Researcher: The target is a DUF393 domain-containing protein from Actinomycetota: MRQVPALPIVGSFAERLLVDDLPDLQPAQRREVVAFIAHRVDSLPSFTRFGVLAIGTVFRMLVAVPGGWLGAKLLMKLPLPFVGEYPRLMRSLGFAYVWEHWPTTTPTGALA

The starting binder is this nanobody, numbered sequentially: DVQLVESGGGLVQAGGSLRLSCAASGFTLSDYFMYWGRQAPGKGREWVSGIIYFIGYIAYASSVKGRFTISRDNAKNTLYLQMNNLKPEDTALYYCARLDDGPDVGMFPYWGQGTQVTVSS

Predicted complex (target, then binder):
């Protein structure tokens, strides 16, 4: 009956994506955003959540190996159902959180 | 060609309402994170509201929560912002934007001329 928590599965990819997308975002802010992303995934309907975590496990494994981030970025660009949607979801949740909490953030993540 | 065309702005008294439209062409609006931003005179750009279609997530800046409603019409490929109980501080140029998937992801990668909203007291 225990729900598998999302943070260990989605956290490392989300963090790497934020580093690439918003390089000036402060580490404390980035940790907040990653926590929010994980929390939102935990709140998804059961079948959707399961699918997200299954794809997220693939991306987590890629991020965990040397050179795997290049493979992850390549995989993100493929026009495959669900696979392309996973990084879009991570990116969208991250930017929504940043804009909701720091609405004048510069395009690189610096506080205005 | 990706294009976003905003409309529906105007002059309104405080407490009034306006509905902004953003007609999208060259892409399917429901495939992307779409959002509204605004820029008041002499100030930087500010995020207002966004919608993440594939999980049904909608977010608002704290200054507009409860007063503004973002929505879309997929048949018309159009994004809307219903603005109620308008205040003078809502006076700004409003524009819609699409979050890109490309290598140069920025907070405002596509925006048009915008539509002016002026709220008199």
């Amino acid at each position: 009956m225990r729900q598998v928590p999302a943070l260990p599965i989605v956290g490392s990819f989300a963090e790497r994506l934020l580093v690439d997308d918003l390089p000036d975002l402060q580490p404390a802010q980035r940790r907040e955003v990653v926590a929010f992303i994980a929390h939102r995934v935990d709140s998804l309907p059961s079948f959707t959540r399961f699918g997200v975590l299954a794809i997220g496990t693939v991306f987590r494994m890629l991020v965990a190996v040397p050179g795997g981030w290049l493979g992850a970025k390549l995989l993100m660009k493929l026009p495959l159902p669900f696979v392309g949607e996973y990084p879009r979801l991570m990116r969208s949740l991250g930017f929504a959180y940043v804009w909701e909490h720091w609405p004048t953030t510069t395009p690189t993540g610096a506080l205005a | 060609d990706v294009q976003l065309v905003e409309s529906g702005g105007g002059l309104v008294q405080a407490g009034g309402s306006l509905r902004l439209s953003c007609a999208a062409s060259g892409f399917t609006l429901s495939d992307y994170f779409m959002y509204w931003g605004r820029q008041a005179p002499g100030k930087g750009r500010e995020w207002v509201s966004g919608i993440i279609y594939f999980i049904g997530y909608i977010a608002y800046a704290s200054s507009v929560k409860g007063r503004f409603t973002i929505s879309r019409d997929n048949a018309k490929n159009t994004l809307y912002l219903q603005m109620n109980n308008l205040k003078p501080e809502d006076t700004a140029l409003y524009y819609c934007a699409r979050l890109d998937d490309g290598p140069d992801v920025g907070m405002f990668p596509y925006w048009g001329q915008g539509t002016q909203v002026t709220v008199s007291s």

Modeller: The structures and binding outcomes here are all computer predictions, not measurements.

Researcher: Weaker or stronger: the binder with L99->Y?

Modeller: Weaker, by prediction. In CDR3, L99 rests against the target's R91 and F95. Tyrosine may be too bulky there, but the design has no reliable placement to confirm that. The starting sequence remains the baseline.

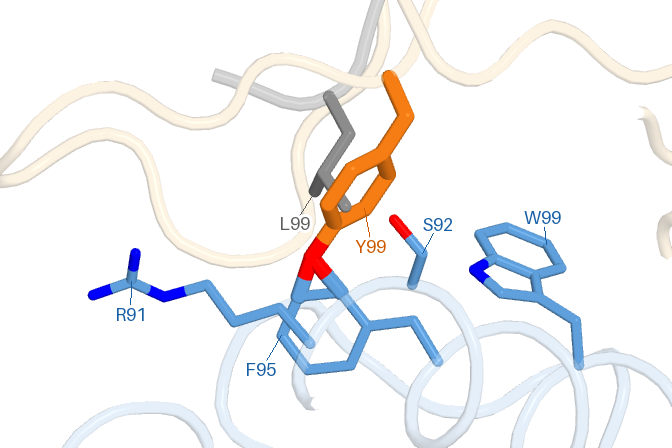
L99->Y, with the old side chain gray, the new one orange, and target residues R91, S92, F95 and W99 blue. Here and below, any dashes link polar atoms that lie close in one sampled model; the text follows the consensus of the predictions, so the two can differ.

Researcher: What's the likely effect of F33->V, D100->G and V105->L?

Modeller: Likely a loss in predicted binding. F33 in CDR1 meets target S92, while in CDR3, V105 contacts target R91 and D100 grazes it. Losing an aromatic ring or loosening the loop with glycine could hurt, but the new pose is uncertain and the swaps can't be separated.

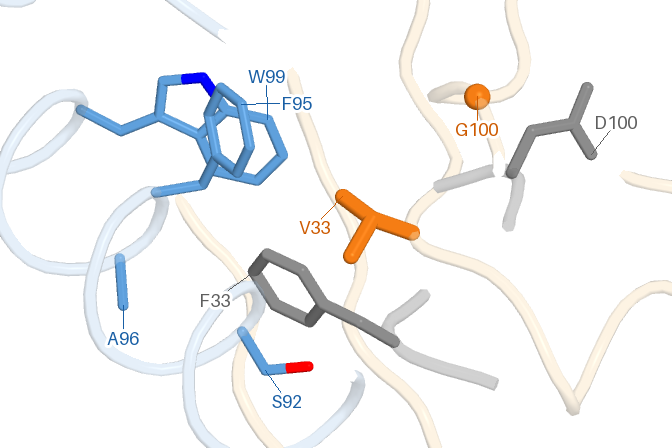
F33->V and D100->G, with target S92, F95, A96 and W99.

Researcher: What are Y35->M, Y57->R and G106->I likely to do to binding?

Modeller: They're expected to diminish it. The binder's Y35 lies against target W99, Y57 against target R40, and G106 just reaches target F95. Arginine near R40 might be repelled, though without a trustworthy pose that's only one possibility.

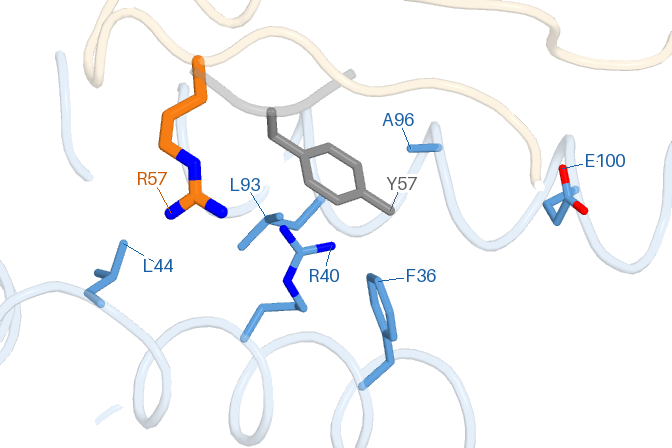
Y57->R, with target F36, R40, L44 and E100.

Researcher: Weaker or stronger with Y53->W, D101->E and M107->F?

Modeller: Predicted weaker. Y53 in CDR2 has no steady partner. In CDR3, D101 forms a salt bridge with target R88, and M107 touches target W99 and P107. All three side chains grow, but their new positions are unresolved, so the cause is unclear.

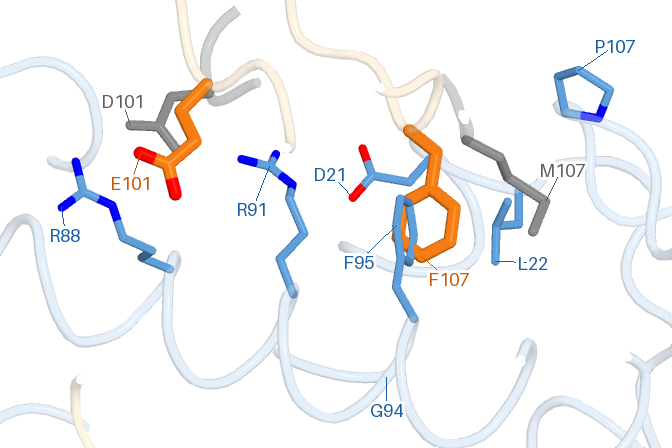
M107->F and D101->E overlaid on the earlier pose, with target L22, R88, F95 and P107.

Researcher: What's the likely effect of Y53->P, I58->K and F108->Y?

Modeller: Likely a gain in modelled binding, and all three enter the baseline. P53 reaches target S92 and CDR3's Y108 reaches target P107, where neither predecessor held a contact. Position 58 in CDR2 stays off the target, while binder Y32 picks up target R88. Proline may hold CDR2 in a helpful shape, but no single swap can take the credit.

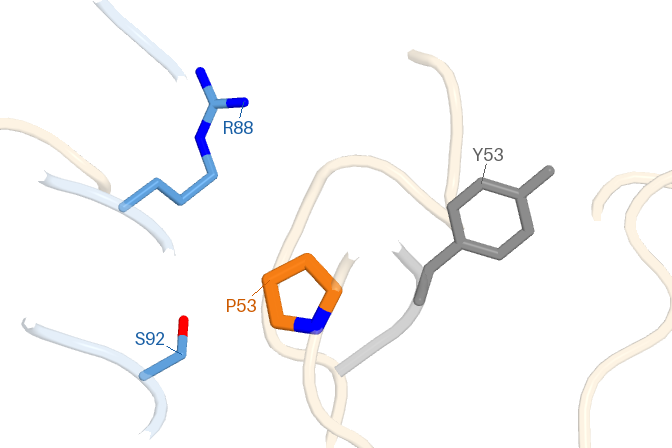
Y53->P, with target R88 and S92.

Researcher: What's M107->N likely to do to binding?

Modeller: Enhance it, the prediction says, so N107 is kept. In the baseline, this CDR3 methionine touches target L22, F95, W99 and P107, whereas the smaller, polar asparagine only brushes target T108. Giving up hydrophobic contact usually costs something, so the contacts don't explain this gain.

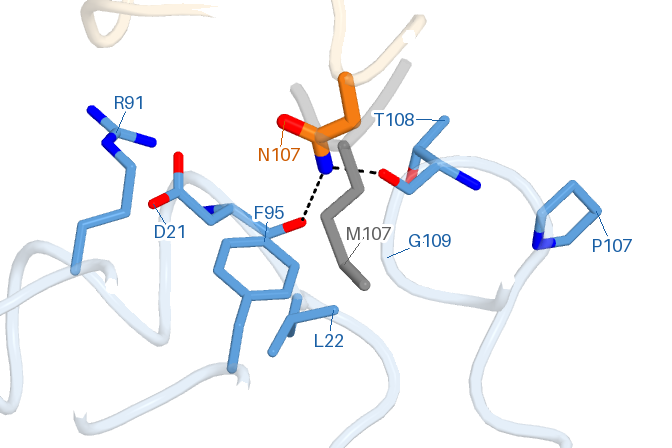
M107->N, with target L22, F95, P107 and T108.

Researcher: Weaker or stronger: the binder with Y57->L?

Modeller: Weaker, as modelled. Y57 in CDR2 spans target F36 and R40, and leucine retains only R40. A broad ring probably suits those flat aromatic and guanidinium groups better than a short, branched chain does. Tyrosine stays.

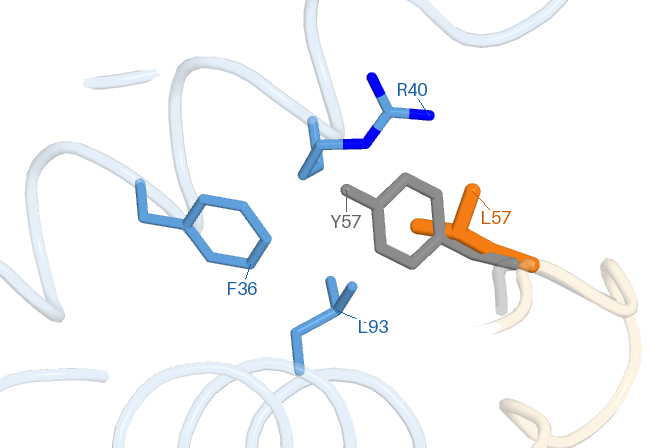
Y57->L, with target F36, R40 and L93.

Researcher: What's the likely effect of P53->W?

Modeller: A predicted loss in binding. Proline sits against target R88 and S92, while tryptophan finds no lasting contact. Binder Y32 and F54 also lose R88, and Y60 loses its backbone hydrogen bond to target E100, although D101 gains contact with R88. Tyrosine didn't engage from here either, suggesting that compact proline fits this loop better than a large aromatic.

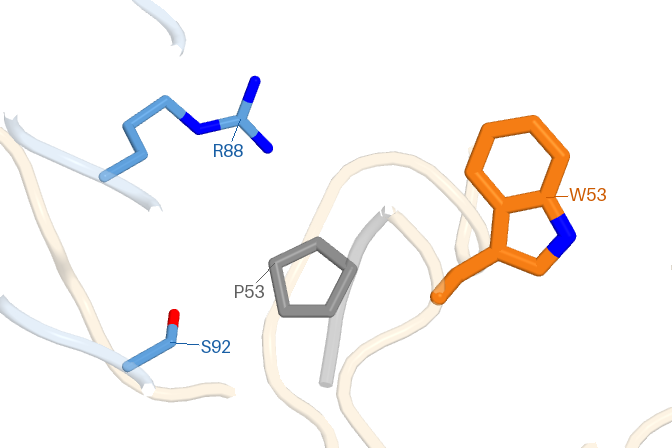
P53->W, with target R88 and S92.

Researcher: What are I52->T, F54->T and P109->A likely to do to binding?

Modeller: Diminish it sharply, by prediction. In CDR2, position 52 keeps target S92 but loses L93, and position 54 gives up target E85, R88 and L89. Binder Y60's hydrogen bond goes too. Position 109 in CDR3 has no stable contact either way. The small, polar threonines plausibly cover the target's leucines poorly, though neither swap is isolated.

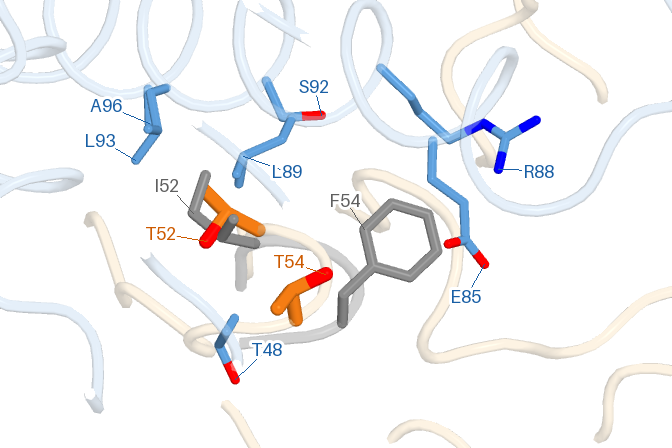
I52->T and F54->T, with target E85, R88, L89, S92 and L93.

Researcher: Weaker or stronger with F33->S, F54->K and G102->D?

Modeller: Predicted to be much weaker. Baseline F33 covers target S92, F95, A96 and W99, and F54 covers target E85, R88 and L89. G102 in CDR3 skims target R91. No dependable pose emerges, but replacing two rings with polar groups may strip away much of the cover on that helix.

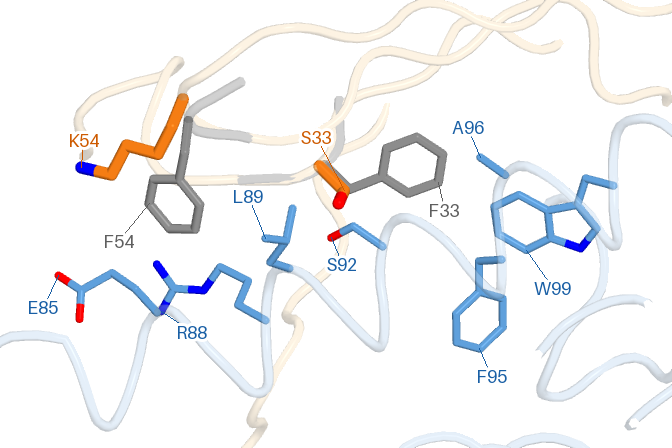
F33->S and F54->K overlaid on the earlier pose, with target R88, L89, S92, F95 and W99.

Researcher: What's the likely effect of I52->E, D101->E and N107->M?

Modeller: Likely a large loss in computed binding. E52 keeps target S92 and trades L93 for L89. E101 preserves the salt bridge to target R88, and M107 recovers its hydrophobic partners. Binder Y32 loses target R88, and P53 loses target S92. A charge beside leucines may be costly, but this design also undoes the favorable asparagine swap.

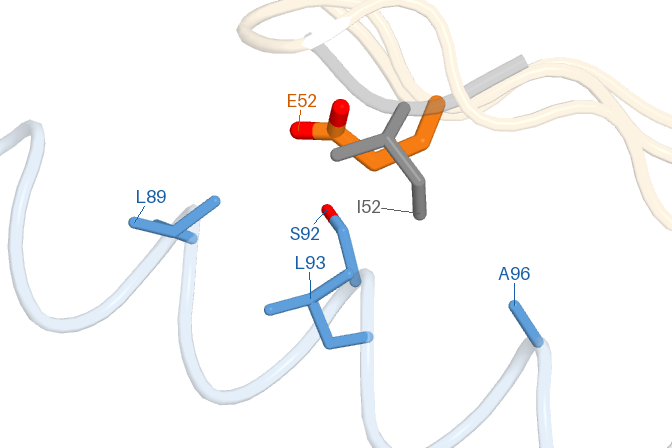
I52->E, with target L89, S92, L93 and A96.

Researcher: What are F33->G, I55->V and D101->E likely to do to binding?

Modeller: They're expected to diminish it greatly. Glycine replaces F33's broad contact with a backbone hydrogen bond to target S92. V55 in CDR2 still meets target L44 and L89, and E101 still pairs with target R88, now also lying against it, while binder F54 loses R88. The missing ring is a plausible cause, though the other swaps may contribute.

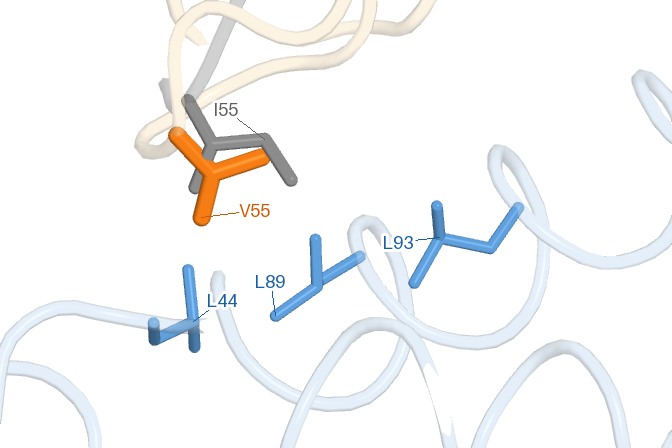
I55->V, with target L44, L89 and L93.

Researcher: Weaker or stronger with F33->Y, P53->H and N107->M?

Modeller: Much weaker in the prediction, with no clear docking arrangement. Binder F33 and P53 both sit against target S92, so an added hydroxyl and a larger ring could crowd that spot. Restoring methionine, already less favored than asparagine, may add to the loss.

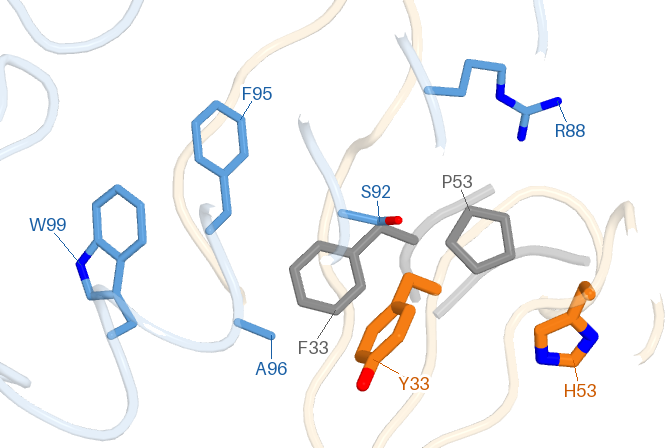
F33->Y and P53->H, with target R88, S92, F95, A96 and W99.

Researcher: What's the likely effect of F54->W?

Modeller: A loss in modelled binding. Tryptophan keeps target R88 and L89 but exchanges E85 for S92. Binder P53 loses S92, and Y60 loses its hydrogen bond to target E100. CDR3 gains a contact from P103 to target K77 and a salt bridge from D104 to target K73, apparently without compensating. The larger ring may unsettle CDR2, and F54 stays.

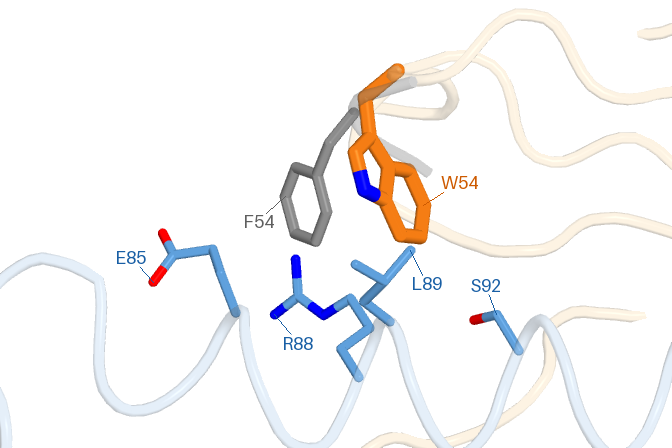
F54->W, with target E85, R88, L89 and S92.

Researcher: What's A59->Y likely to do to binding?

Modeller: It's predicted to enhance it, and Y59 joins the baseline. This CDR2 alanine hardly reaches target A96 and E100. Tyrosine settles against target F36 and A96, while binder Y57 lets go of F36. The ring seems to fill space that alanine leaves open between those helical residues.

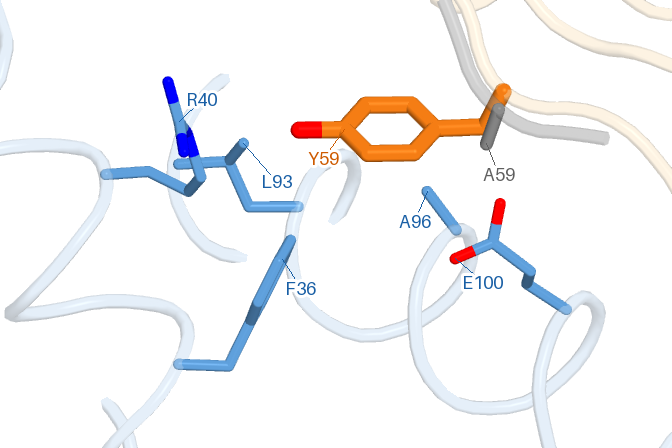
A59->Y, with target F36, A96 and E100.

Researcher: Weaker or stronger with D31->Y, I55->M and Y59->D?

Modeller: Far weaker, as computed. In the baseline, CDR1's D31 makes a backbone hydrogen bond to target R88, I55 meets target L44 and L89, and Y59 meets target F36 and A96. Aspartate would seem ill suited to that nonpolar pair, but the new geometry is uncertain and any of the swaps could matter.

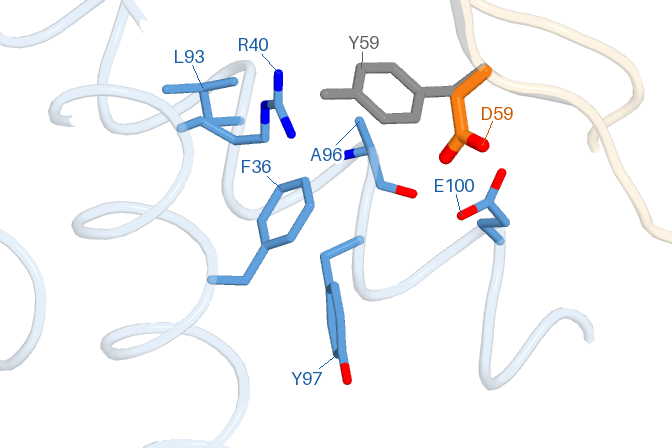
Y59->D overlaid on the earlier pose, with target F36, A96 and E100.

Researcher: What's the likely effect of Y59->L?

Modeller: Likely a large loss in predicted binding, so Y59 stays. Leucine contacts target L44 and L93 in place of F36 and A96. Hydrophobicity alone appears insufficient: tyrosine outperforms both alanine and leucine, perhaps through its reach and flat shape.

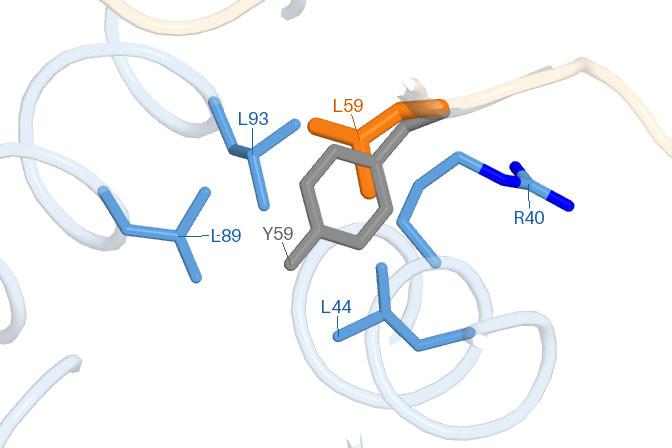
Y59->L, with the old binder overlaid on the new pose beside target R40, L44, L89 and L93.

Researcher: Which design comes out best overall?

Modeller: The one carrying Y53->P, I58->K, A59->Y, M107->N and F108->Y. It's predicted to bind far better than the start, with a confidently modelled interface: DVQLVESGGGLVQAGGSLRLSCAASGFTLSDYFMYWGRQAPGKGREWVSGIIPFIGYKYYASSVKGRFTISRDNAKNTLYLQMNNLKPEDTALYYCARLDDGPDVGNYPYWGQGTQVTVSS

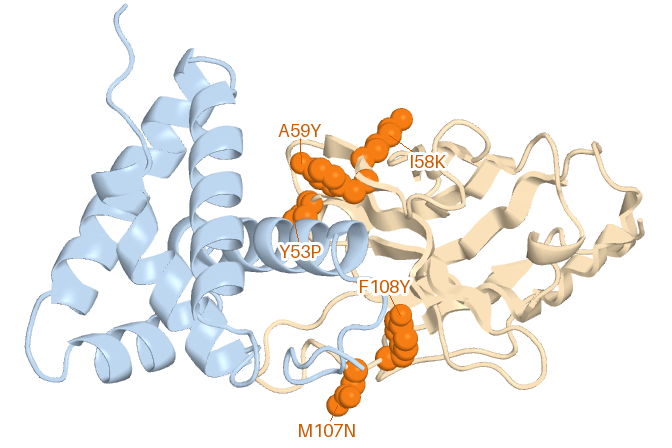
The final complex, with the target pale blue, the binder pale orange, and side chains that differ from the start as orange spheres.

Researcher: So what does this target want from a binder?

Modeller: The predictions favor aromatic and aliphatic cover along the target's helical stretch from E85 to E100. Binder F33, Y35 and W47 gather around target W99, I52 and I55 cover the target's leucines, and F54 meets target E85. In CDR3, L99 and V105 meet target F95. Salt bridges flank this surface, from binder D101 to target R88 and binder K65 to target E100, though their contributions aren't isolated.

Single swaps favor the binder's proline at 53 and phenylalanine at 54 over tryptophan, and leucine at 99 over tyrosine. They favor tyrosine over leucine at 57 and 59, facing target R40 and F36, and asparagine over methionine at 107, despite its sparser contact.

The predictions therefore discourage extra bulk at 53, 54 and 99, and losing the rings at 57 and 59. Less certainly, because those swaps come in groups, they also discourage shrinking F33 or putting polar or charged side chains at 52 and 54.